Side-chain swaps in a nanobody designed against a Thermoprotei DNA polymerase beta domain protein

The target was the DNA polymerase beta domain protein region from Thermoprotei, possibly a single domain of the protein.

Target sequence: MVDSRLKLLREWKKVVQVFASIVKMLYPESEVYLFGGAAEKRLTVLSDIDVMVVLRERVTPEKRVEVIARIWETLEKAGIPPYYPLEIHVVDPKTLEEYKRRGAKLIKLA

Starting nanobody, numbered sequentially rather than by an antibody scheme: EVQLVESGGGVVQPGGSLRLSCVASRIISRLPLVAWYRQTPGNQRDWLATIYSRDSIKYADSVKGRFTVSRDNAKNTVYLQMNSLRPEDTALYYCRDRVRHYWGQGTLVTVSS

In silico complex, binder last:
Amino acid sequence: MVDSRLKLLREWKKVVQVFASIVKMLYPESEVYLFGGAAEKRLTVLSDIDVMVVLRERVTPEKRVEVIARIWETLEKAGIPPYYPLEIHVVDPKTLEEYKRRGAKLIKLA
Amino acid sequence: EVQLVESGGGVVQPGGSLRLSCVASRIISRLPLVAWYRQTPGNQRDWLATIYSRDSIKYADSVKGRFTVSRDNAKNTVYLQMNSLRPEDTALYYCRDRVRHYWGQGTLVTVSS
């Protein structure tokens, strides 16, 4: 079980590019970032990979739920297993600027 | 603050059945993307099944045919029906909200003679 999670994490860069492509297909005006432990090169066997989707509109709780669910459905169709250790965050530009102001390392994927 | 609550665990003999429930502890509009996991001591949590927002369901091979996931939107609840239980199914069972990144506290299932 540890070996299979490590195998999943070895492929994480490819999975993150698939994720970014799917998000841009669904939401062409969005921005996509990697952040957290993956962006800071501190992944462990217990890590989730933190990704951020920045929408150009206000992100209500209901909108966030809709967007994340739609992305996961599309990831599933693209062959990404439902247990893949991605943590998807959907934010608006104001929240992105708060992350930047607090010094978070963000790597733009799309 | 919203959290998930699992219930329905207990002690059952081999071959028996249990039905687990996963519900948010506070009123929420829906649970569109829920996964079930289980964990034995000293091991990582094992994925069992995921129900997607449009009701498609994926199962781990180890439980396919024995476990069934269903959703009751009126009750905002996701269920795990476990049939033909074996001693190796003994574990702490968790549900996970993949949208809001919540885990429940777990409900213990013990399968023994």
């Amino acid at each position: 079980m540890v070996d299979s999670r490590l195998k999943l994490l070895r492929e994480w860069k490819k999975v993150v590019q698939v994720f970014a492509s799917i998000v841009k297909m669904l939401y062409p005006e969005s921005e996509v970032y990697l952040f957290g432990g993956a962006a800071e090169k501190r992944l462990t066997v217990l890590s989730d990979i933190d990704v951020m989707v920045v929408l150009r509109e206000r992100v209500t709780p209901e909108k966030r739920v809709e967007v994340i669910a739609r992305i996961w459905e599309t990831l599933e169709k693209a062959g990404i297993p439902p247990y893949y250790p991605l943590e998807i965050h959907v934010v608006d530009p104001k929240t992105l600027e708060e992350y930047k102001r607090r010094g978070a390392k963000l790597i733009k994927l799309a | 603050e919203v959290q998930l609550v699992e219930s329905g665990g207990g002690v059952v003999q081999p071959g028996g059945s249990l039905r687990l429930s996963c519900v948010a502890s506070r009123i929420i509009s829906r649970l569109p993307l829920v996964a079930w996991y289980r964990q034995t001591p000293g091991n990582q949590r094992d994925w069992l099944a995921t129900i997607y927002s449009r009701d498609s369901i994926k199962y781990a091979d180890s439980v396919k045919g024995r476990f069934t996931v269903s959703r009751d939107n009126a009750k905002n609840t996701v269920y795990l029906q476990m049939n033909s239980l074996r001693p190796e199914d003994t574990a702490l069972y968790y549900c996970r909200d993949r949208v809001r990144h919540y885990w429940g506290q777990g409900t213990l299932v013990t399968v023994s003679s």

All structures and binding outcomes described here were predicted by computation, not measured.

The first step was P32N/R96K, and the predicted change in binding was a large decrease. In the parent (the best design so far), Pro32 of CDR1 rested against Val65 on a target helix, and Arg96 of CDR3 formed a salt bridge with target Asp48. The variant could not be placed reliably on the target, so its contacts were unknown and neither swap could be singled out.

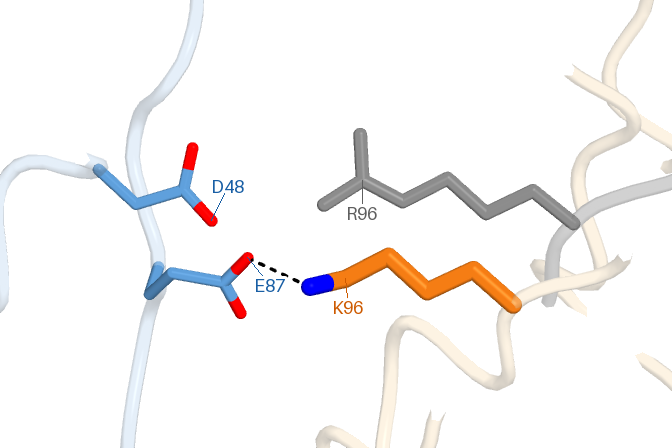
R96K near target Asp48 and Glu87, with the old side chain in gray, the new one in orange and target residues in blue. The close-ups each come from a single predicted structure, whose polar contacts are dashed; the description keeps to bonds found in a majority of the models.

Binding-wise, the R30H variant was predicted to be essentially unchanged. Arg30 of CDR1 only grazed target Val65 and Glu66, whereas histidine lay against Val65. The position appeared to be peripheral, and the parent was kept.

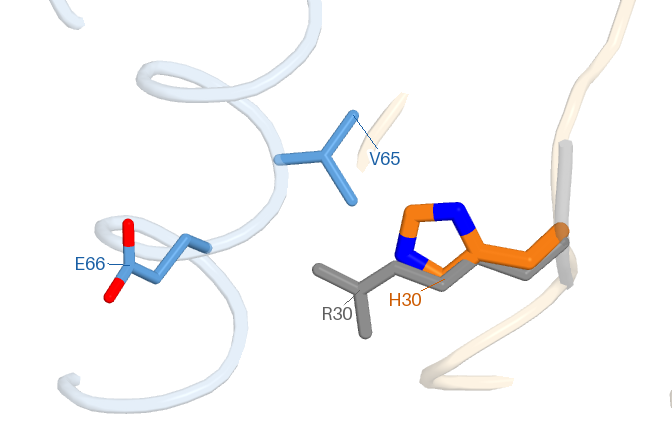
R30H with target Val65 and Glu66.

V99Y was computed to be strongly unfavorable for binding the target. Val99 of CDR3 had nestled against target Val65 and Ile68, a nonpolar patch on the helix. With tyrosine there, no dependable model of the complex emerged, possibly because the ring was too large for the space, and valine stayed.

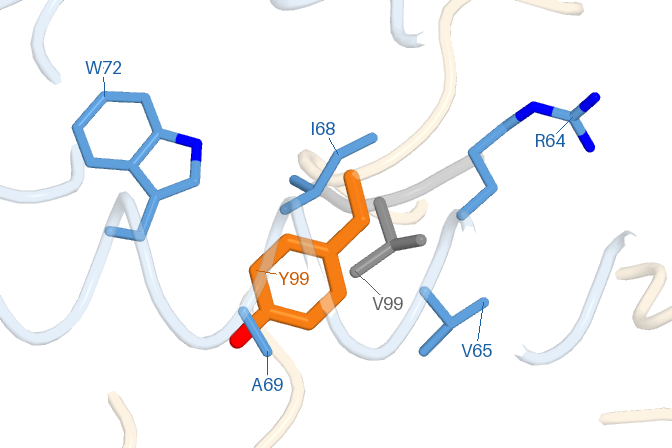
V99Y with target Arg64, Val65, Ile68, Ala69 and Trp72.

Binding to the target after S53I was modelled as about the same. Ser53 of CDR2 had donated a hydrogen bond to target Glu73, and isoleucine traded this for nonpolar contact with target Ala69. The exchange seemed to be an even one and was not adopted.

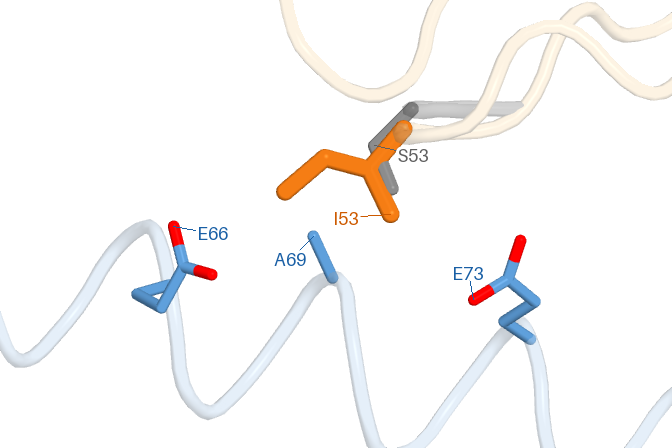
S53I with target Glu66, Ala69 and Glu73.

For Y52L/H101N, the predicted change was a decrease in binding. Tyr52 of CDR2 had spanned target Trp72, Glu73, Glu76 and Pro82, but leucine reached only Glu76. His101 of CDR3 had lain along target strand residues Glu87 and Ile88, hydrogen bonding to the Ile88 backbone, and asparagine retained only the Glu87 contact. Either loss could have contributed, and the pair was discarded.

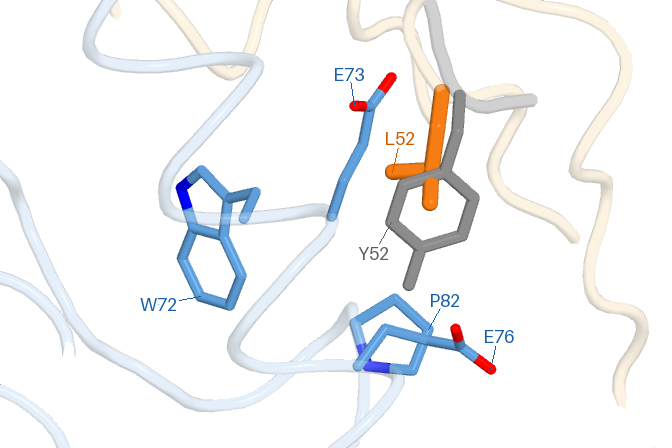
Y52L with target Trp72, Glu73, Glu76 and Pro82.

The Y52R/R98K variant was predicted to be severely impaired and was also dropped. Besides removing the Tyr52 ring, it replaced Arg98 of CDR3, which lay against target Trp72 and hydrogen bonded to the backbone of target Pro82 and Tyr84. Lysine keeps the charge but lacks the flat guanidinium group that can bridge several carbonyls. The variant's position on the target was too uncertain to test that explanation.

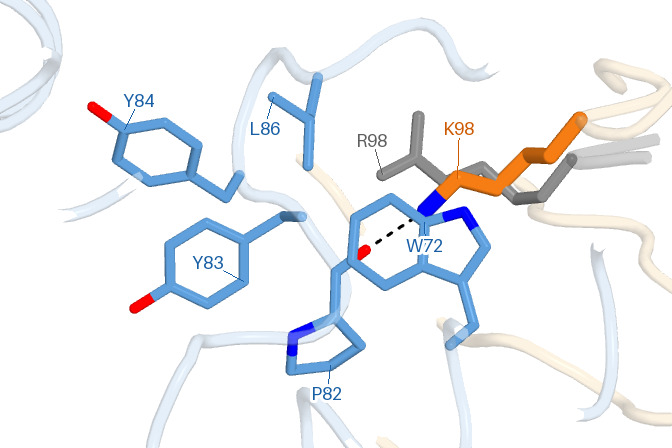
R98K with target Trp72, Pro82, Tyr83, Tyr84 and Leu86.

Y52I/H101K was computed to be unfavorable. Ile52 touched target Glu73 and Pro82 but not Trp72 or Glu76. Lys101 stayed against target Glu87 and formed a salt bridge with target Asp50, while giving up Ile88. Elsewhere, binder Ser53 settled against Glu73 and binder Val99 reached target Arg64, but binder Pro32 left Val65. The gains apparently did not offset the losses, and the starting design remained the parent.

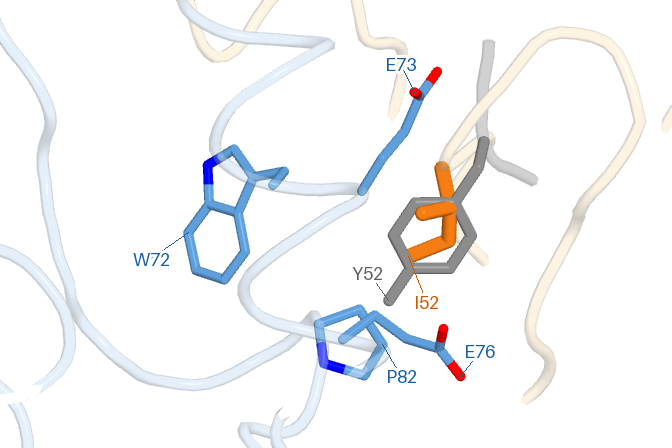
Y52I with target Trp72, Glu73, Glu76 and Pro82.

After R54S, modelled binding to the target was improved. Arg54 of CDR2 had leaned on target Glu73 and made a backbone hydrogen bond to it, without forming a salt bridge. Serine preserved the backbone bond and added another hydrogen bond to the same glutamate. A short hydroxyl probably suited this carboxylate better than a long, flexible cation did, and the variant became the parent.

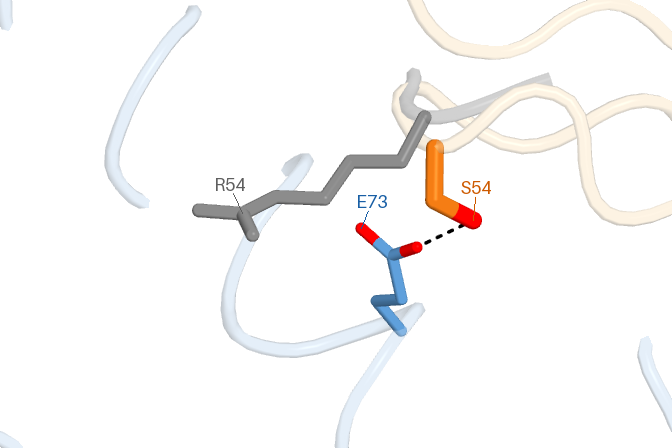
R54S with target Glu73.

The predicted effect of T50N was a decrease in binding. Thr50 of CDR2 sat against Pro82 in a target loop, whereas asparagine hardly reached it, and binder Ser53 lost its hydrogen bond to Glu73. A polar amide was plausibly a poorer partner for the proline ring, so threonine was retained.

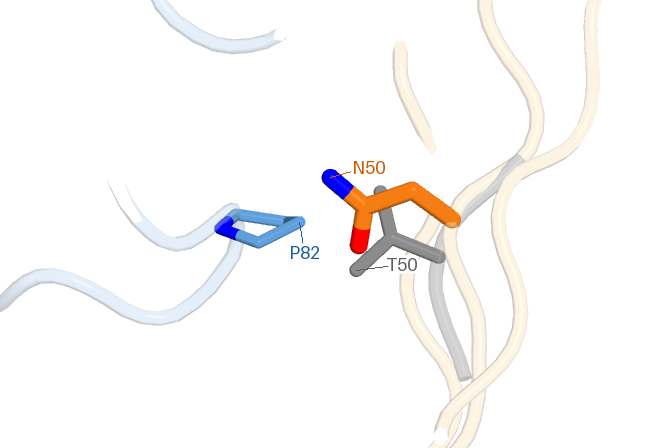
T50N with target Pro82.

In binding terms, the K58R/V99W variant was predicted to be greatly impaired. In the parent, Lys58 of CDR2 lay against target Glu76 and formed a salt bridge with it, while Val99 contacted Val65, Ile68 and Ala69. No trustworthy complex was obtained, and both swaps were set aside. The result matched that of V99Y, again suggesting too little room for a large ring, although K58R may have contributed.

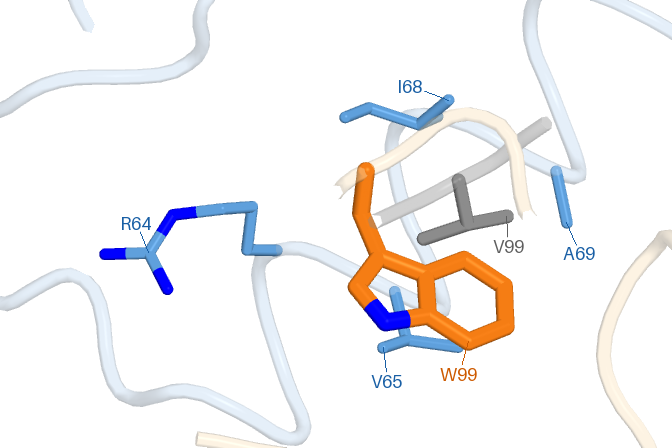
V99W with target Arg64, Val65, Ile68 and Ala69.

R30I/P32E was computed to be highly unfavorable and was not kept. Neither arginine nor isoleucine at binder position 30 made a steady contact with the target. Pro32 had touched Val65 and Ala69, but glutamate kept only Val65, and the bond from binder Ser53 to Glu73 disappeared. These modest changes did not fully explain so large a drop. Losing proline's rigidity, or bringing a negative charge toward target Glu62 and Glu66, may have added to it.

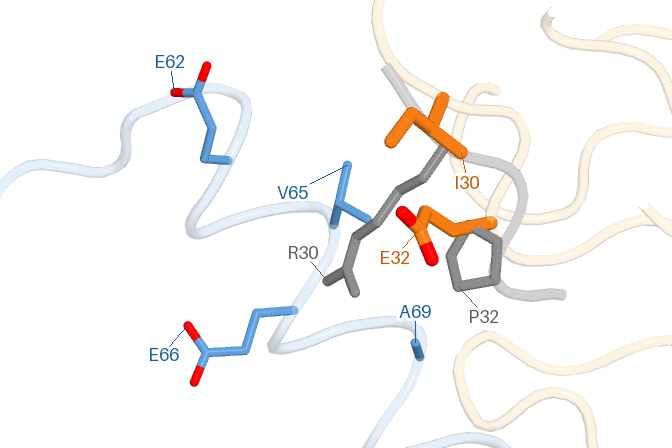
P32E and R30I with target Glu62, Val65, Glu66 and Ala69.

Binding to the target after V99T was predicted to be improved. Threonine has nearly the same branched shape as valine and kept the contacts with Val65, Ile68 and Ala69, while Leu33 of CDR1 gained contact with Ala69. No hydrogen bond from the new hydroxyl to the target was seen, so the benefit may have come from slightly different seating of the loops. Thr99 joined Ser54 in the parent.

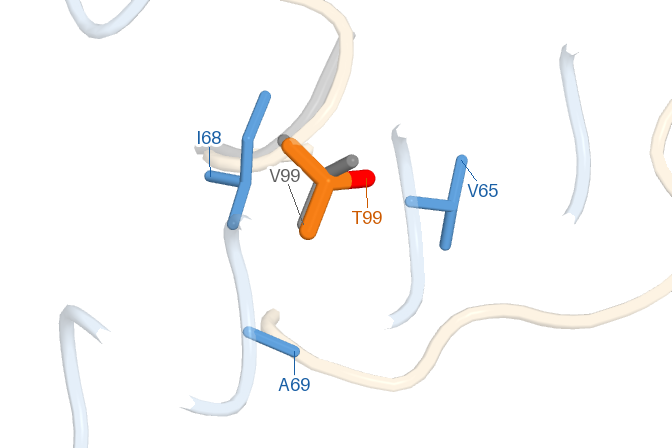
V99T with target Val65, Ile68 and Ala69.

For P32E/T50I, the computed change was a decrease in binding, and the parent stood. Ile50 maintained threonine's contact with target Pro82, whereas Glu32 once more held Val65 but lost Ala69. The recurring loss cast suspicion on the glutamate, although that swap was never tested alone.

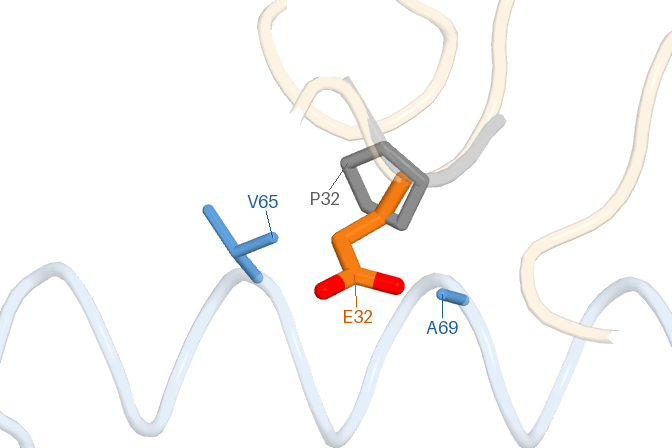
P32E with target Val65 and Ala69.

The Y52F/S53A variant was predicted to bind better. In this parent, Tyr52 contacted target Glu73 and Glu76, and phenylalanine kept both while also reaching Pro82. Ala53 gave up serine's hydrogen bond to Glu73 and only brushed Ala69 and Glu73, consistent with the earlier sign from S53I that this bond was dispensable. A ring without a hydroxyl may have fitted better between helix and loop, but the swaps were not separated, and both were carried forward.

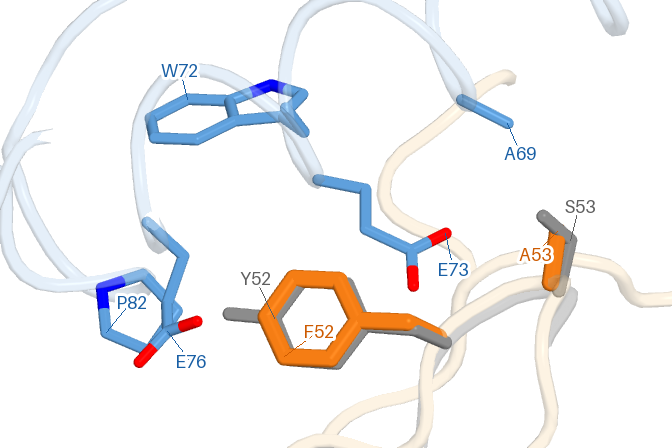
Y52F and S53A with target Ala69, Trp72, Glu73, Glu76 and Pro82.

P32L was computed to have no appreciable effect on binding. Leucine preserved proline's contacts with Val65 and Ala69 and extended to target Glu66, while framework Asp46 of the binder gained contact with target Met1. Proline's ring was thus apparently not essential when another nonpolar side chain covered the patch. The extra contacts brought no clear advantage, and Pro32 remained.

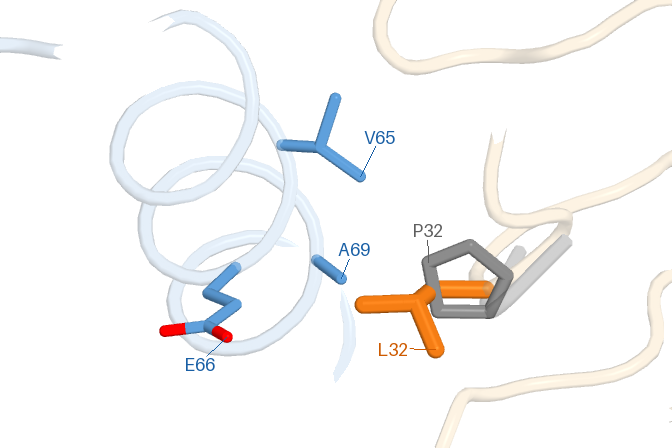
P32L with target Val65, Glu66 and Ala69.

After F52V, modelled binding to the target was sharply reduced. Phe52 had covered Glu73, Glu76 and Pro82, whereas valine made only glancing contact with Glu76. Binder Ser54 also lost its hydrogen bond to Glu73, and binder Lys58 lost both its packing and its salt bridge with Glu76. This single swap, which was not retained, suggested that the aromatic ring held the surrounding CDR2 contacts in place.

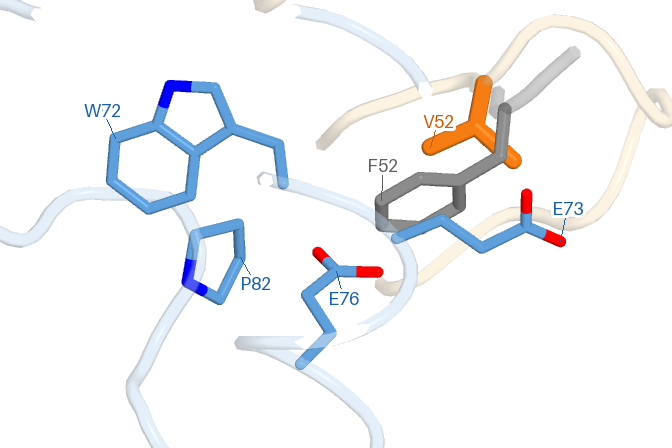
F52V with target Trp72, Glu73, Glu76 and Pro82.

The predicted change for R98F was a decrease in binding. Arg98 had lain against target Trp72 while hydrogen bonding to the backbone of target Pro82, Tyr84 and Leu86. Phenylalanine kept the tryptophan contact but had no donor to offer those carbonyls. Packing alone was apparently insufficient here, and arginine was kept.

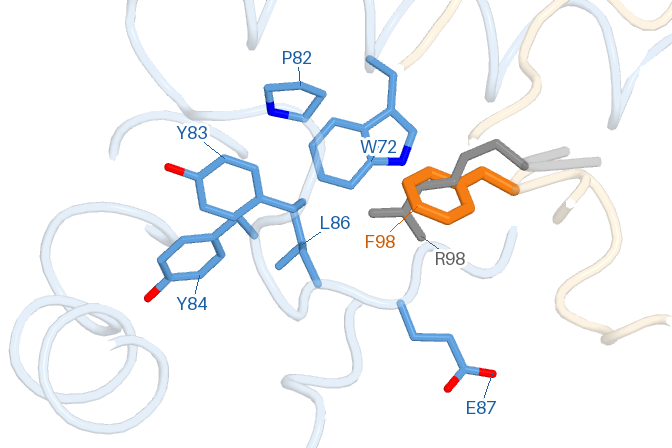
R98F with target Trp72, Pro82, Tyr83, Tyr84, Leu86 and Glu87.

The best design overall was therefore Y52F/S53A/R54S/V99T. It was predicted to bind far better than the starting nanobody, and its interface was modelled with confidence.

Final nanobody: EVQLVESGGGVVQPGGSLRLSCVASRIISRLPLVAWYRQTPGNQRDWLATIFASDSIKYADSVKGRFTVSRDNAKNTVYLQMNSLRPEDTALYYCRDRTRHYWGQGTLVTVSS

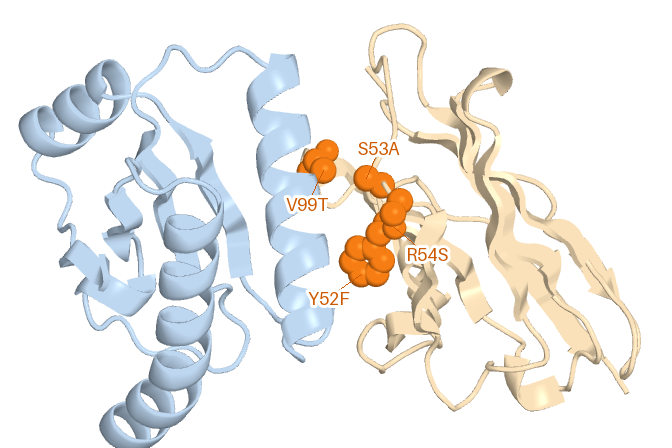
The final complex, with the target in pale blue, the binder in pale orange and side chains that differ from the start as orange spheres.

Taken together, the predictions favored a binder that covered the target helix from Val65 to Glu76 and reached the loop and strand from Pro82 to Glu87. In CDR2, they favored an aromatic ring at position 52 across Glu73, Glu76 and Pro82, with serine at 54 hydrogen bonding to Glu73. In CDR3, they favored arginine at 98, lying against Trp72 and bonding to the target backbone, and a small branched residue at 99, preferably threonine, against Val65, Ile68 and Ala69. Proline or leucine suited position 32, and threonine suited position 50. The final model also relied on binder Leu33 against Ala69 and Trp72, Trp47 against Pro82 and Tyr83, Lys58 paired with Glu76, Arg100 against Val65 and His101 bonded to Glu87, although none of these was varied alone. Binder positions 30 and 53 tolerated some change.

The predictions disfavored valine at binder position 52, tyrosine at 99, phenylalanine at 98 and asparagine at 50. On the weaker evidence of paired swaps, they also argued against other nonaromatic residues at 52, tryptophan at 99, glutamate or asparagine at 32, and replacing His101.